The target was the kininogen-type cystatin domain of rat kininogen-1.

Target sequence: CNDESLFQAVDTALKKYNAGLKSGNQFVLYQVTEGTKKDGSKTFYSFKYQIKEGNCSVQSGFAWQDCDFKDAEEAATGECTATLEKRRNNKFSIATQICNITPGK

Starting nanobody, numbered sequentially along the chain: EVQLVESGGGVVQPGGSLRLSCAASGFFIYFYPMYWYRQAAGIERELIATIYTDGSTDYVDSVKGRFTISRDNSENTMYLQMNSLRAEDTGLYYCARDRKARPDGLYWGQGTLVTVSS

This is the structural model for those sequences.
């Protein structure tokens, strides 16, 4: 599943993840894998994505797209699994999301 | 890591065409404006084409109507279709992406050489 809605779902998921952080830096999208779409009475997108710690504070006001990755040796990394429901107007609500973070040095 | 790899350069006669490719890894081009630059010998790199996140495009006057920037988000690859090539188009062609947290810098590829000669 490689449609534009998958990218929009990933953006929503990562923005929600970053919004939940109380301190530290935002995470930036690195890779998306295993994306699937299930159509029925509701439409769901399920995917895995990899993130790396960026160089901007969660309090900066920047979107994750506007942050660069921190240096690879120092950057925390994460692997996330998410399922989102597609709603009207390309908006999404998060059904599930779990991220496993490996700290940097 | 962010990587950009250009390909498709070569030798072509004036009036000919080439299509350049820029394969991206470490990020998805869907989320970022992307650029083509070129550099003739002894000259600074010149921005020639931009594709924005909404798909809109912009070109320098010297290539308008002859070059077309495009992208395939599913293949994470940007393209430059170059038609009606002229000798002055000879140079090294680079793709690039913004580094917004460092606005004085860009991520660059290695470049692909285009030579227009008879």
């Amino acid at each position: 599943c490689n449609d534009e809605s998958l990218f929009q779902a990933v953006d929503t998921a990562l923005k929600k993840y970053n919004a939940g952080l109380k301190s530290g830096n935002q995470f930036v999208l690195y890779q998306v894998t295993e994306g699937t779409k299930k159509d029925g009475s509701k439409t769901f997108y399920s995917f895995k994505y990899q993130i790396k710690e960026g160089n901007c504070s969660v309090q900066s006001g920047f979107a994750w797209q506007d942050c660069d990755f921190k240096d690879a040796e120092e950057a925390a990394t994460g692997e996330c699994t998410a399922t989102l429901e597609k709603r009207r107007n390309n908006k999404f609500s998060i059904a599930t999301q779990i991220c496993n973070i490996t700290p940097g040095k | 890591e962010v990587q950009l790899v250009e390909s498709g350069g070569g030798v072509v006669q004036p009036g000919g065409s080439l299509r350049l490719s820029c394969a991206a890894s470490g990020f998805f081009i869907y989320f970022y404006p992307m650029y083509w630059y070129r550099q003739a010998a002894g000259i600074e790199r010149e921005l020639i084409a931009t594709i924005y996140t909404d798909g809109s495009t912009d070109y320098v006057d010297s290539v308008k109507g002859r070059f077309t920037i495009s992208r395939d988000n599913s293949e994470n690859t940007m393209y430059l279709q170059m038609n009606s090539l002229r000798a002055e188009d000879t140079g090294l062609y680079y793709c690039a992406r913004d580094r917004k947290a460092r606005p004085d810098g860009l991520y660059w590829g290695q470049g692909t050489l285009v030579t227009v000669s008879s």

All structures here, and every gain, loss or lack of change, were computed rather than measured.

The first step, F31H in CDR1, was predicted to be severely damaging. F31 had nestled among target F7, D11, L29, W64 and Q65, and with histidine the nanobody could no longer be placed reliably. This largely hydrophobic patch probably needed a less polar ring. The starting design remained the baseline.

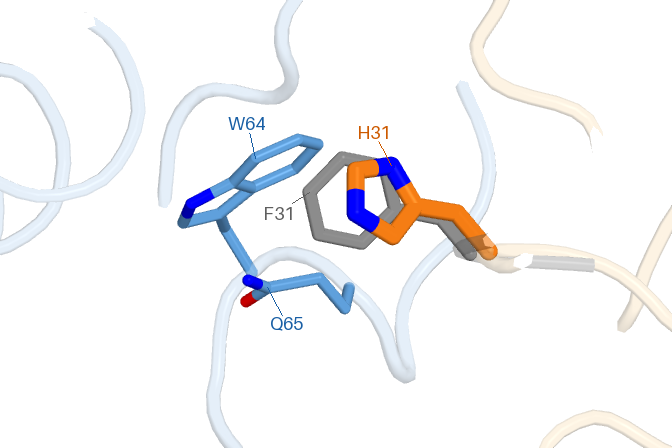
F31H beside target W64 and Q65, with the old binder overlaid on the new pose (old side chain gray, new one orange, target residues blue). In every panel, a dashed line is a polar contact in that particular model; the discussion ignores those that don't recur across predictions.

G26S, also in CDR1, had a positive predicted effect. Glycine had only grazed target L29, Y30 and F69, whereas serine rested against that Y30, and framework S74 picked up target N2. The added packing may have helped, and this design became the baseline.

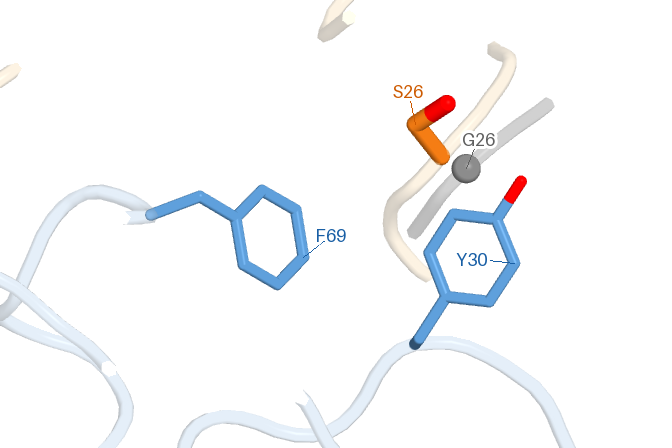
G26S with target Y30 and F69.

In CDR2, Y52G was predicted to be neutral. Neither residue held a steady contact with the target, which may be why so large a ring was dispensable. Hydrogen bonds shifted elsewhere to no net effect, and the mutation was not kept.

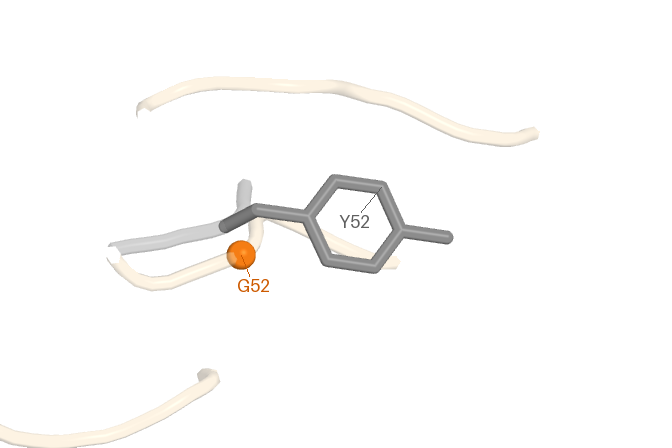
Y52G, with no target residue near enough to draw.

The CDR1 mutation Y32S was predicted to be tolerated, without benefit. Tyrosine had lain against target Q65 and hydrogen-bonded to its backbone; serine did neither. Binder R99 and Y107 also lost polar links to target D68, but binder K100 gained contacts with target Q65, C67 and D68, perhaps in compensation. The baseline kept its tyrosine.

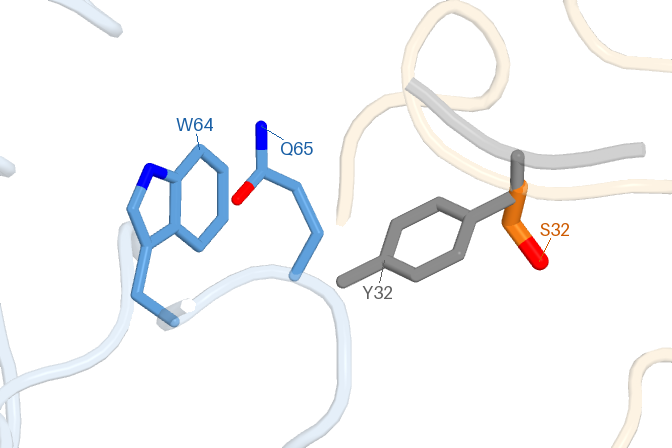
Y32S near target W64 and Q65.

The calculation disfavored R99Y in CDR3. A salt bridge to target D68 gave way to simple packing, while binder Y32 let go of target Q65 and binder F31 of target D11. Either the lost charge or the loosened CDR1 could have outweighed new hydrogen bonds from binder S74 and K100. Arginine stayed.

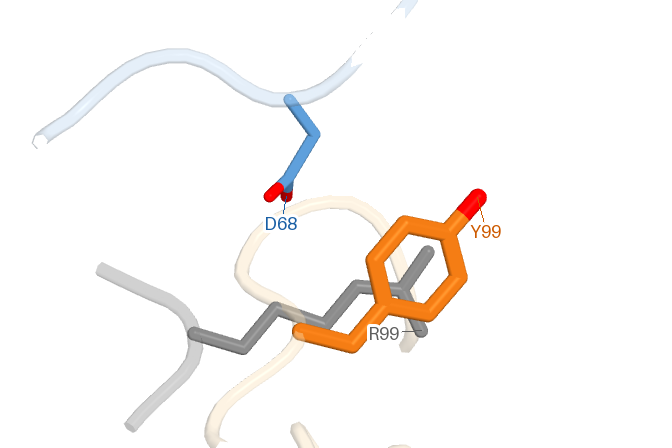
R99Y next to target D68.

D104G, further along CDR3, was predicted to be beneficial. Neither residue engaged the target steadily, so the effect was presumably indirect. Binder K100 settled against target C67 and D68, adding a backbone hydrogen bond to the latter, although the binder lost its R99 salt bridge, Y32 hydrogen bond and S74 contact. Glycine may have let the loop reshape, or removed a negative charge unwelcome near an acidic surface. The baseline became G26S+D104G.

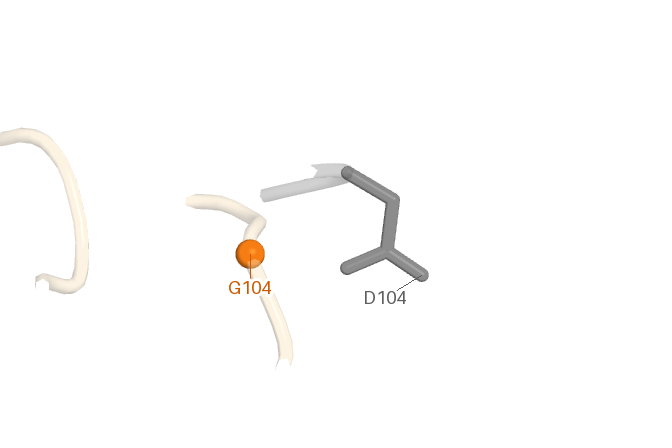
D104G, with no target residue within drawing range.

Reverting position 26 with S26G made no appreciable difference to the prediction. Packing against target Y30 faded to a glancing touch, while hydrogen bonds appeared elsewhere, to target N2, Q8 and N55. Serine was retained, though its earlier advantage was not evident in this background.

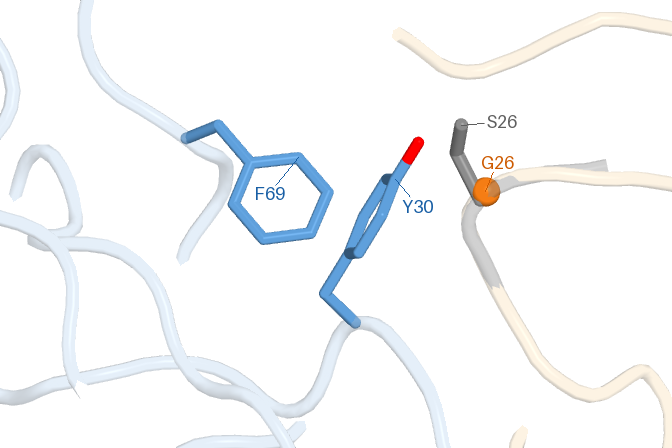
S26G with target Y30 and F69.

F28I in CDR1 came out neutral in the calculation. Phenylalanine had covered target F7, L29, Q31 and V32, where helix meets strand, and isoleucine reached all but Q31. A bulky aliphatic group apparently served these nonpolar residues about as well as a ring. F28 stayed in the baseline.

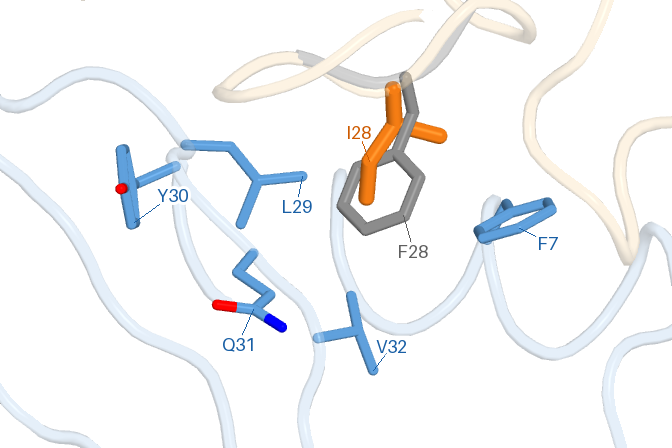
F28I among target F7, L29, Y30, Q31 and V32.

For Y32L, the predicted effect was strongly negative. Leucine failed to keep the tyrosine's contact with target Q65, binder F31 slipped off target D11, and binder Y107 lost both its packing and its hydrogen bond with target D68. The disturbance seemed to spread across the interface, and a new salt bridge from binder E1 to target K52 did not rescue it. The mutation was dropped.

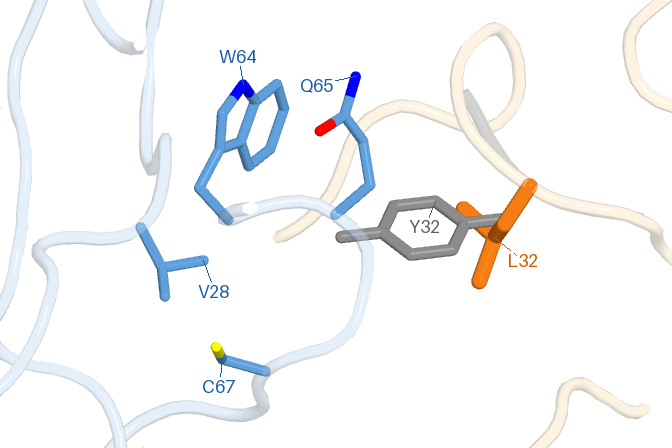
Y32L with target V28, W64, Q65 and C67.

Y32S, now made on G26S+D104G, was predicted to be deleterious and was not kept. The contact with target Q65 vanished again, and binder Y107 came away from target D68. Earlier, this mutation had been accompanied by new K100 contacts with target C67 and D68. This baseline already had them, so there may have been less left to offset the loss.

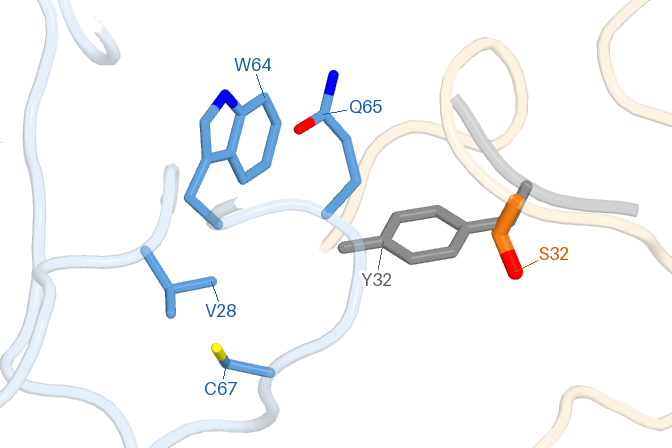
Y32S with target V28, W64, Q65 and C67.

F28S was disfavored by the calculation. Serine merely brushed target F7, L29 and Y30, and new hydrogen bonds from binder S26 and F27 to target Y30 did not make up for the lost packing. Taken with the isoleucine result, this suggested that position 28 needed hydrophobic bulk. The baseline was unchanged.

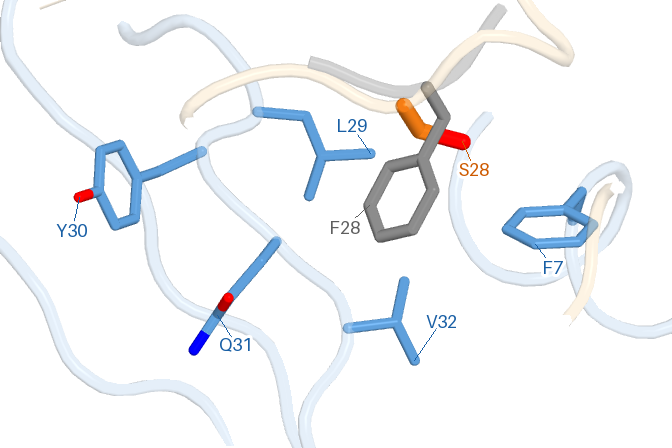
F28S among target F7, L29, Y30, Q31 and V32.

Back in CDR3, A101L was predicted to be neutral. Alanine's main-chain hydrogen bond with the backbone of target D66 was exchanged for leucine packing against target F62, and binder R102 gained a salt bridge to target D71. The trade appeared to be even, and it was not carried forward.

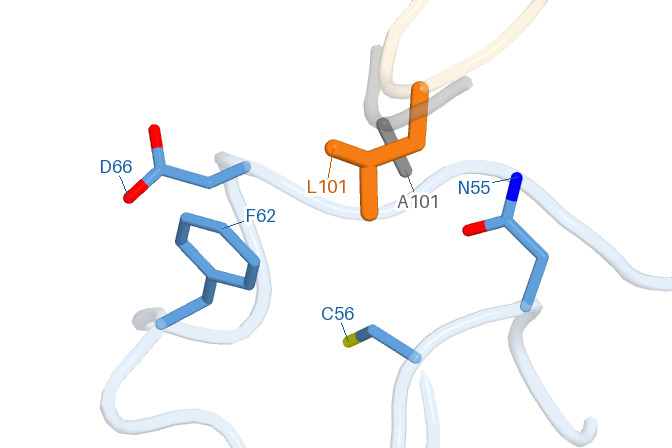
A101L near target N55, C56, F62 and D66.

The step to K100Y was predicted to be damaging. Tyrosine preserved the packing with target D66 and C67 and the backbone hydrogen bond to D68, but no longer lay against D68, and binder A101 and Y107 each lost a hydrogen bond. A flexible, positive side chain probably suited the two aspartates better than a rigid ring. Lysine stayed.

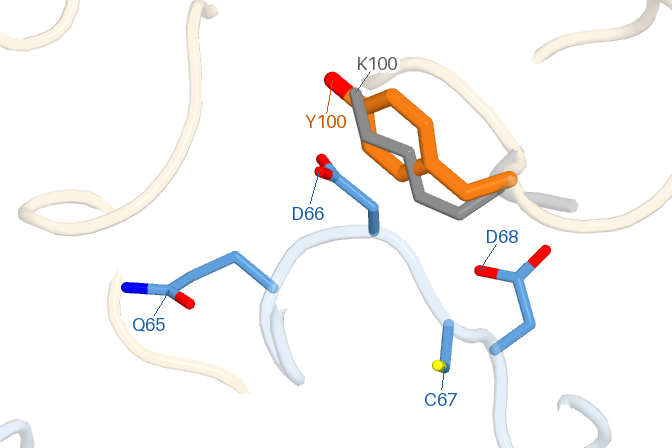
K100Y along target Q65, D66, C67 and D68.

A101S was predicted to be advantageous and joined the baseline. Alanine's backbone hydrogen bond with target D66 was replaced by one from serine to target D68, and binder K100 gained a salt bridge with D66. Since the new hydrogen bond also involved backbone, the benefit may have come from a loop adjustment that placed the lysine better, rather than from the hydroxyl directly.

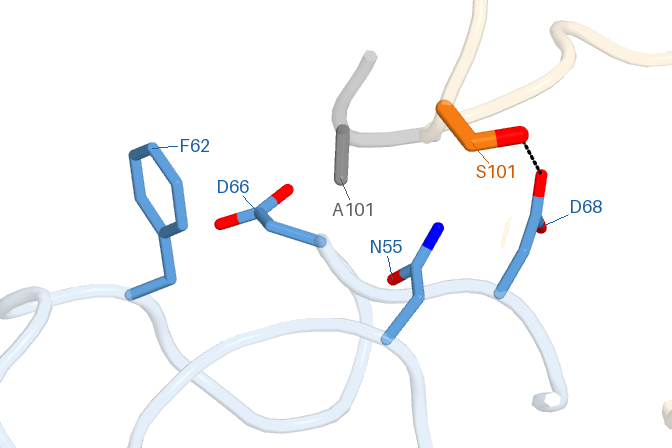
A101S near target N55, F62, D66 and D68.

The best design overall was G26S+A101S+D104G, which the calculation favored over the start by a wide margin and whose interface was modelled with confidence.

Final sequence: EVQLVESGGGVVQPGGSLRLSCAASSFFIYFYPMYWYRQAAGIERELIATIYTDGSTDYVDSVKGRFTISRDNSENTMYLQMNSLRAEDTGLYYCARDRKSRPGGLYWGQGTLVTVSS

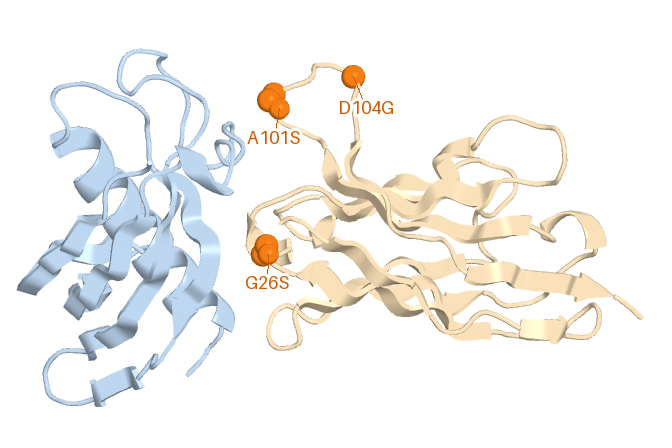
The whole final complex, target in pale blue and binder in pale orange, with G26S+A101S+D104G marked by orange spheres.

Taken together, the predictions favored a binder with a hydrophobic CDR1 and a polar, positively charged CDR3. In CDR1, that meant phenylalanine at 31 and a bulky nonpolar residue at 28, both covering the patch around target F7 and L29, with tyrosine at 32 against target Q65. Serine at 26 helped in one background but was dispensable in another.

At target D66 to D68, they favored complementary charge and hydrogen bonding. In the final model, binder K100 paired with D66 and binder R97 with D68, while binder S101 and Y107 hydrogen-bonded to D68. Glycine was preferred to aspartate at 104 despite making no steady contact. The changes to avoid, according to the calculation, were histidine at 31, serine at 28, leucine at 32 (or serine once D104G was present), and tyrosine in place of the basic residues at 99 and 100.